A nanobody against a bacterial SMI1/KNR4 family protein

The target was a bacterial protein of the SMI1/KNR4 family, or possibly one domain of it. Its site was made mostly of strands and loops, with hydrophobic side chains among polar and acidic ones. All structures described here were models, and every gain or loss was a computational estimate rather than a measurement.

Target sequence: MVTIPQHGSNGELFDISAFLPDIDNFAKPDTWRITIEQCLGERAVEIERLSSSGYLLSDSAFRSLYHGIYQTIDGHFIGISGDRQLFELLAVDSSFWEVTGPQPFESHMLATYGAWQRA

Starting nanobody, numbered sequentially along its chain: QVQLVESGGGLVQAGGSLRLSCTASGRTFDIRIMAWFRQAPGKEREFLATVNWIGGFTYYMDSVKGRFTISRDKGKNTVYLQMDSLKPEDTAVYYCTAAGSGRSKGQYWGQGTQVTVSS

In silico complex, binder last:
Amino acid sequence: MVTIPQHGSNGELFDISAFLPDIDNFAKPDTWRITIEQCLGERAVEIERLSSSGYLLSDSAFRSLYHGIYQTIDGHFIGISGDRQLFELLAVDSSFWEVTGPQPFESHMLATYGAWQRA
Amino acid sequence: QVQLVESGGGLVQAGGSLRLSCTASGRTFDIRIMAWFRQAPGKEREFLATVNWIGGFTYYMDSVKGRFTISRDKGKNTVYLQMDSLKPEDTAVYYCTAAGSGRSKGQYWGQGTQVTVSS
């Protein structure tokens, strides 16, 4: 498990949309399980309600649903291929992400986004 | 619940500046993020900027980065949008929104304030 910031030093927002190219280059899931306690966007209330006990959806449905979300506050995202968990992303307090997966994926995410430093 | 009231809109010439305010009232203790959106006639609502309430981290969409500044005053429960170098395409109704947690959980919207930029 590695920890990366949600906000970059150049005013970037590191959220799901930024991570999708990294995920696609690593191992594209066919299915996601999400639990979104809180996020910002027009569909935020809908997504939070649908995912309150975990919500399983196809990769295409997930990307469509999360396109209208502009910032994740607290959320848990599991990428799945068949029966196999590929990676896990946990947004914490709109501040940082806990990234869990194979060492090559964790190392890539840490190198790309930097290590979280508790201020 | 939380109520949001925007103010500071008006008519301004291109190249001018305006400062919008949005004041939260009600159960405001648990605000996590405040943000600005806008909607031009016949267009979908457009996300502009966010500010994390506690840590003060900000994020801007490319369309406004460098011209608009989001800030907050926690003591007044108020978020601001300083808009500089205004263009006619900035003409829209501007909305603030807040994401609350705990007993204030939800995404709340103000009624909007009109900004009109003349050429």
């Amino acid at each position: 498990m590695v920890t990366i910031p949600q906000h970059g030093s150049n005013g970037e927002l590191f959220d799901i949309s930024a991570f999708l190219p990294d995920i696609d280059n690593f191992a594209k899931p066919d299915t996601w399980r999400i639990t979104i306690e809180q996020c910002l966007g027009e569909r935020a209330v809908e997504i939070e309600r649908l995912s309150s006990s975990g919500y399983l959806l196809s990769d295409s449905a997930f990307r469509s649903l999360y396109h209208g979300i502009y910032q994740t506050i607290d959320g848990h995202f599991i990428g799945i291929s068949g029966d196999r968990q590929l990676f896990e992303l946990l947004a914490v307090d709109s501040s940082f992400w806990e990234v869990t997966g194979p060492q090559p994926f964790e190392s890539h995410m840490l190198a790309t986004y930097g290590a979280w430093q508790r201020a | 619940q939380v109520q949001l009231v925007e103010s500071g809109g008006g008519l301004v010439q291109a190249g001018g500046s305006l400062r919008l305010s949005c004041t939260a009232s009600g159960r405001t203790f648990d605000i996590r993020i405040m943000a600005w959106f806008r909607q031009a006639p016949g267009k979908e609502r457009e996300f502009l900027a966010t500010v994390n309430w506690i840590g003060g981290f900000t994020y801007y969409m490319d369309s406004v980065k460098g011209r608009f500044t989001i800030s907050r005053d926690k003591g007044k429960n108020t978020v601001y949008l300083q808009m500089d170098s205004l263009k006619p395409e900035d003409t829209a109704v501007y909305y603030c929104t807040a994401a609350g947690s705990g007993r204030s959980k939800g995404q709340y919207w103000g009624q909007g304030t009109q900004v009109t930029v003349s050429s």

The target's strands presented Glu37, Gln38, Leu40, Tyr70, Gln71 and Ile73, while its loops supplied His7, Leu13, Asp93 and Ser94. The nanobody met them with all three complementarity-determining regions (CDRs) and part of its framework. Each candidate was made from, and compared with, the best design so far, called the parent. All mutations were in the nanobody.

The first candidate combined Asn52Thr in CDR2 with Ala99Leu in CDR3. Asn52 had hydrogen-bonded to the target's Gln71 and to both the side chain and backbone of Ser94, while Ala99 had only grazed Gln38 and Ile73. What the pair did to predicted binding was to reduce it sharply. No reliable complex emerged, and the loss could not be assigned to either mutation.

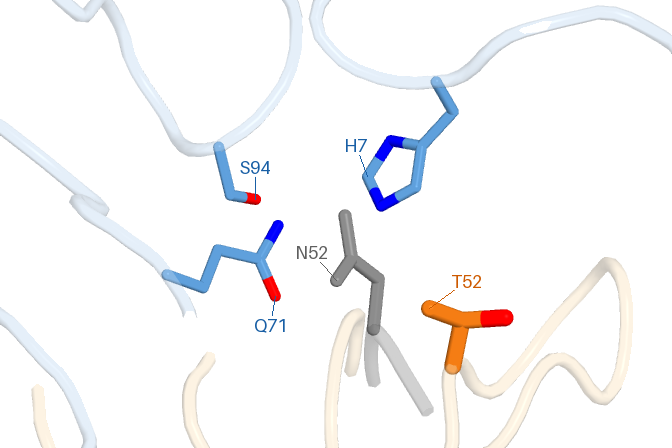
Asn52Thr near the target's His7, Gln71 and Ser94, with the old side chain gray, the new one orange and target residues blue. In every panel, a dashed line is a polar contact in that particular model; a bond that most other predictions lack is treated as absent in the text.

Arg32Lys changed a CDR1 residue that had hydrogen-bonded to the target's Gln38, rested against Ile73 and formed salt bridges with Asp74 and Asp93. Judged against the parent, it conferred improved predicted binding, and it was carried forward. Lysine kept only the Ile73 contact and the Asp93 salt bridge. A positive charge plausibly suited this acidic spot, but the contacts did not explain the advantage over arginine.

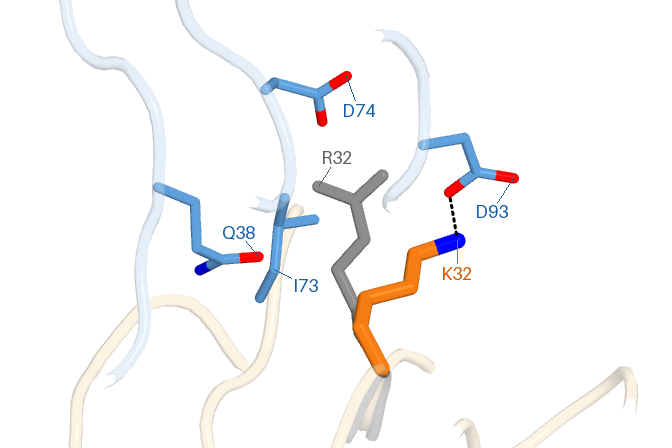
Arg32Lys beside the target's Gln38, Ile73, Asp74 and Asp93.

Tyr59Trp enlarged a CDR2 ring that had lain against the target's Glu12 and Leu13. In its presence, predicted binding appeared greatly diminished. The model gave no dependable pose; perhaps the larger indole could not fit against this loop.

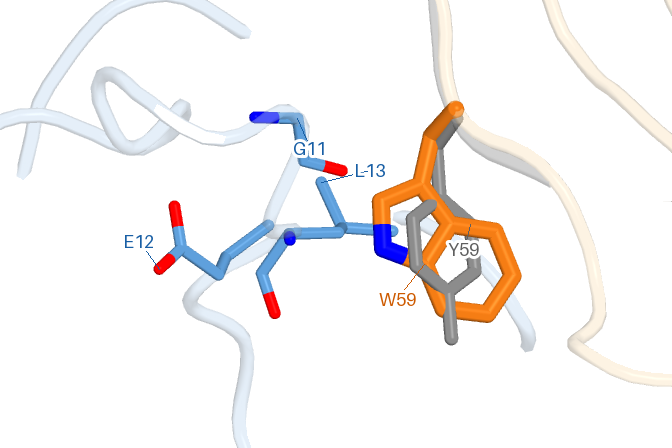
Tyr59Trp, laid onto the parent's pose, near the target's Gly11, Glu12 and Leu13.

Asn52Thr was then tried alone, replacing the amide that bonded to the target's Gln71 and Ser94. The modelled interface was likely far worse than the parent's. Again no placement could be trusted, so this mutation was damaging even without Ala99Leu. Threonine is polar, but its shorter, branched side chain probably could not reproduce the amide's hydrogen bonds.

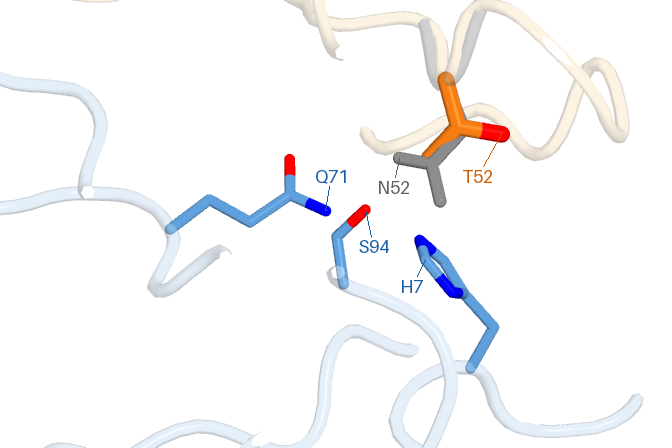
Asn52Thr, laid onto the parent's pose, near the target's His7, Gln71 and Ser94.

Asn52Gly removed the same side chain from its partners, the target's Gln71 and Ser94. Predicted affinity was severely compromised, and the complex could not be modelled with confidence. Since glycine adds no bulk, the result suggested that the asparagine's own interactions mattered.

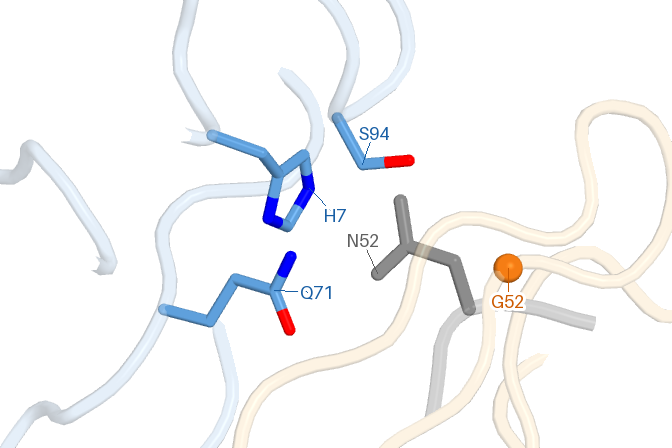
Asn52Gly near the target's His7, Gln71 and Ser94.

The next candidate paired Ile33Val in CDR1 with Gly100Leu in CDR3. Ile33 had packed against the target's Gln71 and Ile73, and the backbone of Gly100 had hydrogen-bonded to Gln38. Their joint effect on predicted binding was to improve it, and both entered the parent. Val33 and Leu100 kept the same contacts, leaving the gain unexplained. Leucine may have steadied the loop, or valine may have fitted more easily, but neither was tested alone.

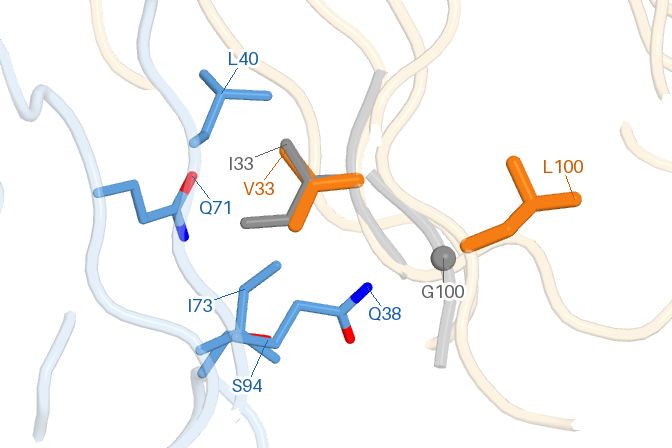
Ile33Val and Gly100Leu with the target's Gln38, Leu40, Gln71, Ile73 and Ser94.

Gly55Glu added an acidic side chain at a CDR2 position that had made no persistent contact with the target. Compared with the parent, it conferred much weaker predicted binding. Glu55 merely brushed the target's Ser95 and Trp116, while Val33 and Asn52 lost their contacts with Gln71, and Ala35 its contact with Leu40. The loop may have needed glycine's flexibility, or the charge may have been unwelcome near an acidic surface.

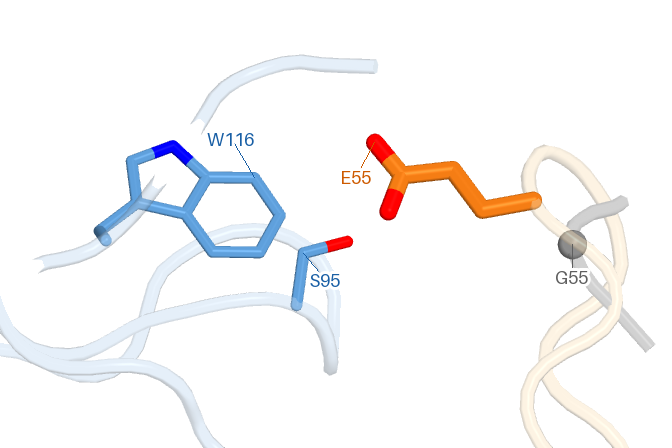
Gly55Glu near the target's Ser95 and Trp116.

Val33Thr exchanged a methyl for a hydroxyl in the CDR1 side chain that packed against the target's Gln71 and Ile73. With this mutation, modelled binding appeared much diminished. Thr33 only skimmed Leu40, Gln71 and Ile73. The nanobody's Ala99 gained packing with Leu40 and Lys105 shifted from Glu37 toward Gln38, but Ala35 lost Leu40 and Gln107 lost its hydrogen bond to the Gly41 backbone. Because threonine and valine are similar in shape, polarity was the likely cause.

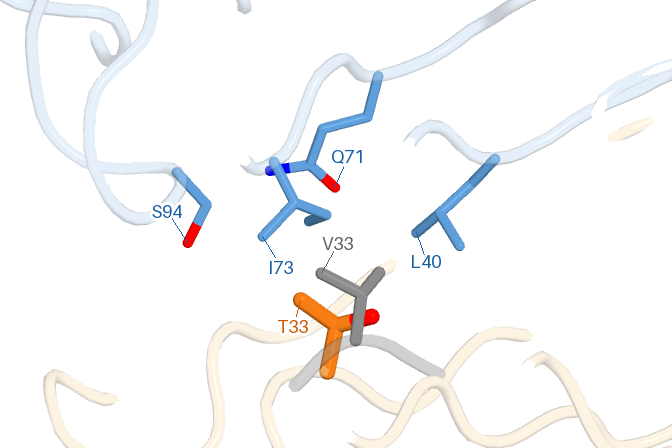
Val33Thr among the target's Leu40, Gln71, Ile73 and Ser94.

Leu100Glu placed a charge on the CDR3 residue whose backbone bonded to the target's Gln38. The predicted interface was likely much poorer than the parent's, and no convincing pose was found. Glycine and leucine had both supported that bond, so the carboxylate was the suspect, possibly repelled by target acids such as Glu37.

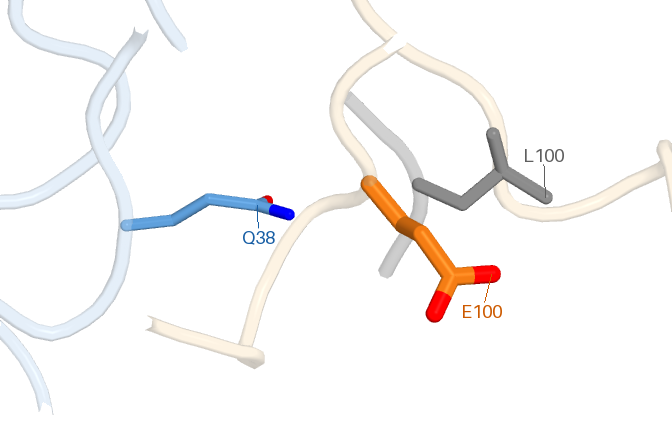
Leu100Glu, laid onto the parent's pose, beside the target's Gln38.

Phe57Trp and Tyr59Lys together altered two CDR2 rings, which had rested on the target's His7 and Leu13, respectively. Predicted affinity was heavily compromised. The binding geometry became uncertain, and either extra bulk at 57 or a charged chain in place of the ring at 59 could have been responsible.

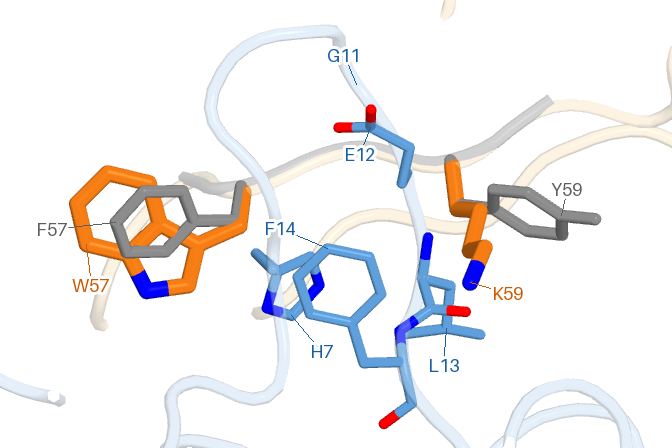
Phe57Trp and Tyr59Lys, laid onto the parent's pose, with the target's His7, Gly11, Glu12, Leu13 and Phe14.

Ala35Asp in CDR1 came with Asn52Ser in CDR2. Ala35 had touched the target's Leu40, and Asn52 had bonded to Gln71 and Ser94. What this variant did to computed binding was to lower it greatly. No reliable pose remained. Burying a carboxylate against leucine is usually costly, and serine may have been too short for asparagine's bonds, but the two effects were not separated.

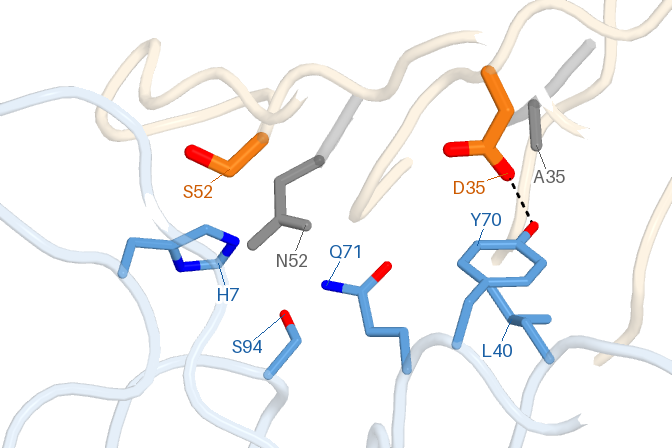
Ala35Asp and Asn52Ser with the target's His7, Leu40, Tyr70, Gln71 and Ser94.

Phe57Gly removed the CDR2 ring that lay against the target's His7. Judged against the parent, it conferred greatly diminished predicted binding. Gly57 scarcely reached His7, and the nanobody's Lys32 also lost its packing against Ile73. The ring probably helped to seat the nanobody as well as covering the histidine.

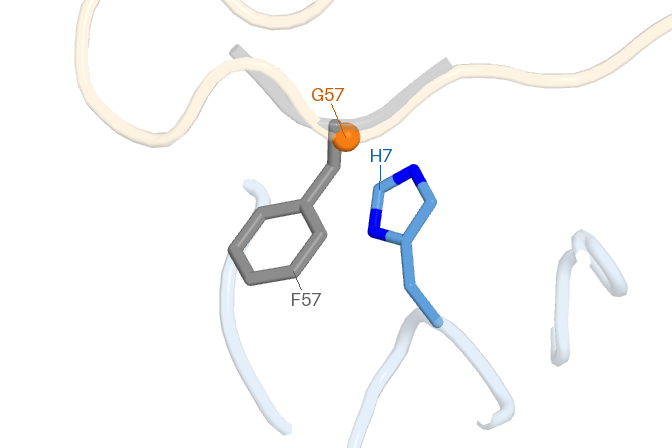
Phe57Gly beside the target's His7.

Thr50Leu and Phe57Asp were introduced together in CDR2, where Thr50 had hydrogen-bonded to the target's Gln71 and Phe57 had met His7. In their presence, predicted binding appeared far weaker. Leu50 packed against Gln71 without the hydrogen bond, and Asp57 still touched His7. The nanobody's Asn52 gained a bond to His7, while Val33 lost contact with Gln71. Keeping the same neighbours apparently did not make up for losing the hydroxyl, the ring or both.

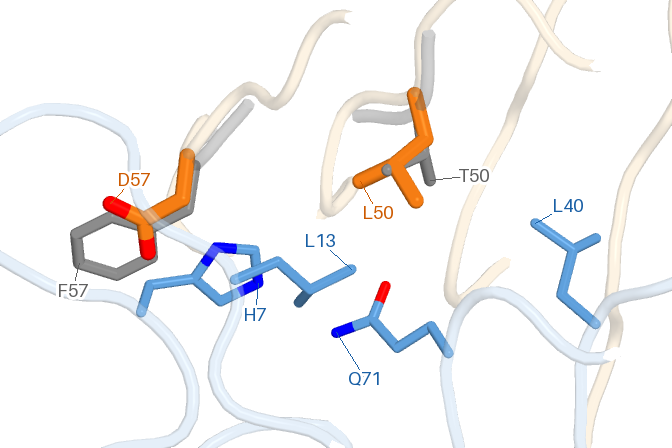
Thr50Leu and Phe57Asp with the target's His7, Leu13, Leu40 and Gln71.

Ala35Gly deleted the CDR1 methyl group that touched the target's Leu40. The modelled interface was likely far inferior to the parent's. Gly35 made no lasting contact, and a new backbone hydrogen bond between the nanobody's Tyr60 and the target's Gly11 did not compensate. The deletion may have left a cavity or loosened the nanobody's backbone.

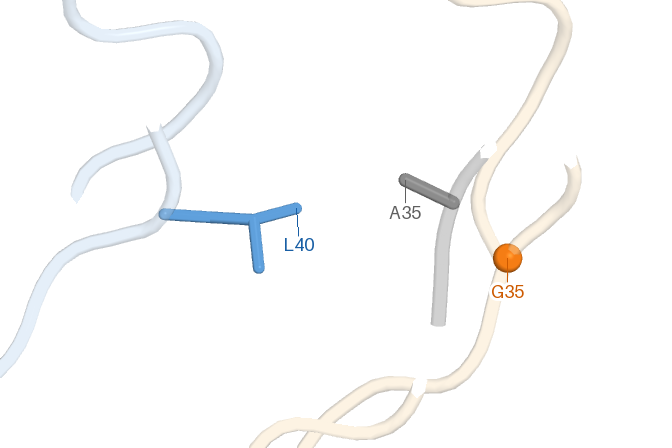
Ala35Gly beside the target's Leu40.

Ala99Val enlarged a CDR3 residue that had only lightly touched the target's Gln38, Leu40 and Ile73. Predicted affinity was improved, and this candidate became the parent. Val99 packed against Gln38 and Leu40, and the nanobody's Lys105 gained contact with Gln38, although Val33 lost Gln71. The two added methyl groups probably filled spare room beside the leucine.

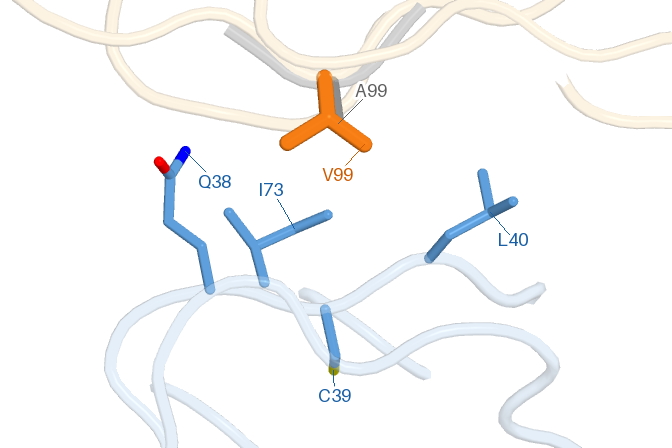
Ala99Val among the target's Gln38, Cys39, Leu40 and Ile73.

Asn52Phe was combined with Phe57Tyr in CDR2, changing the partner of the target's Gln71 and Ser94 and the ring against His7. Their effect on predicted binding was to reduce it steeply. Phe52 packed against His7 and Ser94 but made none of the amide's hydrogen bonds, while Tyr57 stayed on His7. The earlier results at 52 pointed to the missing amide, though tyrosine's share was unknown.

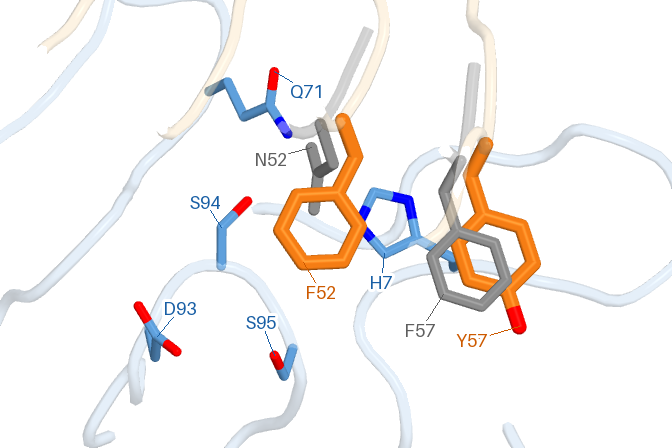
Asn52Phe and Phe57Tyr with the target's His7, Gln71, Asp93, Ser94 and Ser95.

Asn52Tyr in CDR2 was paired with Gln107Val in CDR3. Asn52 had bonded to the target's Gln71 and Ser94, and Gln107 had lain against Leu40 while bonding to the Gly41 backbone. Relative to the parent, the pair conferred much poorer predicted binding. No credible pose was obtained. Each mutation removed a hydrogen-bonding amide, and either might have caused the loss.

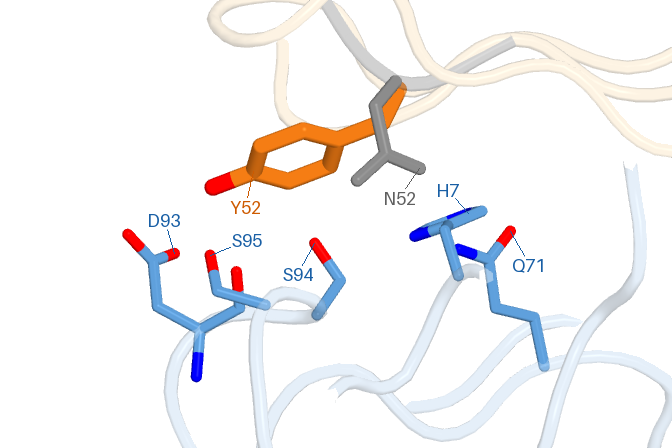
Asn52Tyr, laid onto the parent's pose, near the target's His7, Gln71, Asp93, Ser94 and Ser95.

The best design carried Arg32Lys, Ile33Val, Ala99Val and Gly100Leu. It had a confidently modelled interface and was predicted to bind far better than the starting nanobody.

Final sequence: QVQLVESGGGLVQAGGSLRLSCTASGRTFDIKVMAWFRQAPGKEREFLATVNWIGGFTYYMDSVKGRFTISRDKGKNTVYLQMDSLKPEDTAVYYCTAVLSGRSKGQYWGQGTQVTVSS

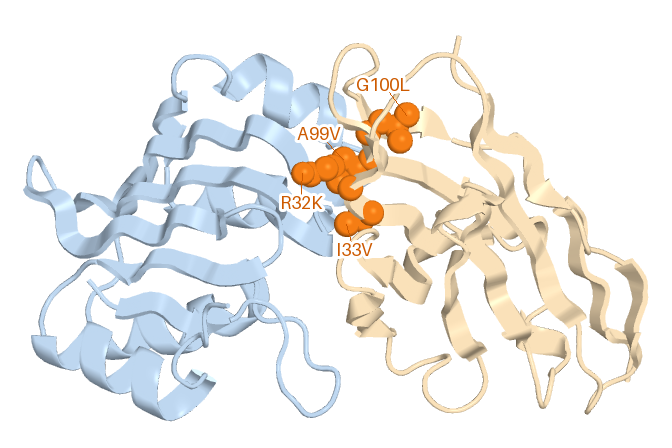
The final complex, with the target pale blue, the nanobody pale orange and side chains that differ from the start as orange spheres.

Taken together, the predictions favored small hydrophobic side chains around the target's Leu40 and Ile73, supplied by the nanobody's Val33, Ala35 and Val99. They preferred lysine to arginine at 32, opposite the target's Asp93. In CDR2 they favored Asn52 for bonding to Gln71 and Ser94, since every candidate lacking it fared far worse, along with Phe57 against His7 and Tyr59 against Glu12 and Leu13.

Other contacts in the best model were not tested individually: the nanobody's Thr50 bonded to Gln71, Gln107 to the Gly41 backbone, and the Leu100 backbone to Gln38. Its Phe37 and Phe47 covered Tyr70, while Lys105 and Arg45 formed salt bridges with Glu37 and Glu42, respectively. The predictions favored avoiding glutamate at 55 or 100, a hydroxyl at 33, glycine at 35 or 57, and tryptophan at 59.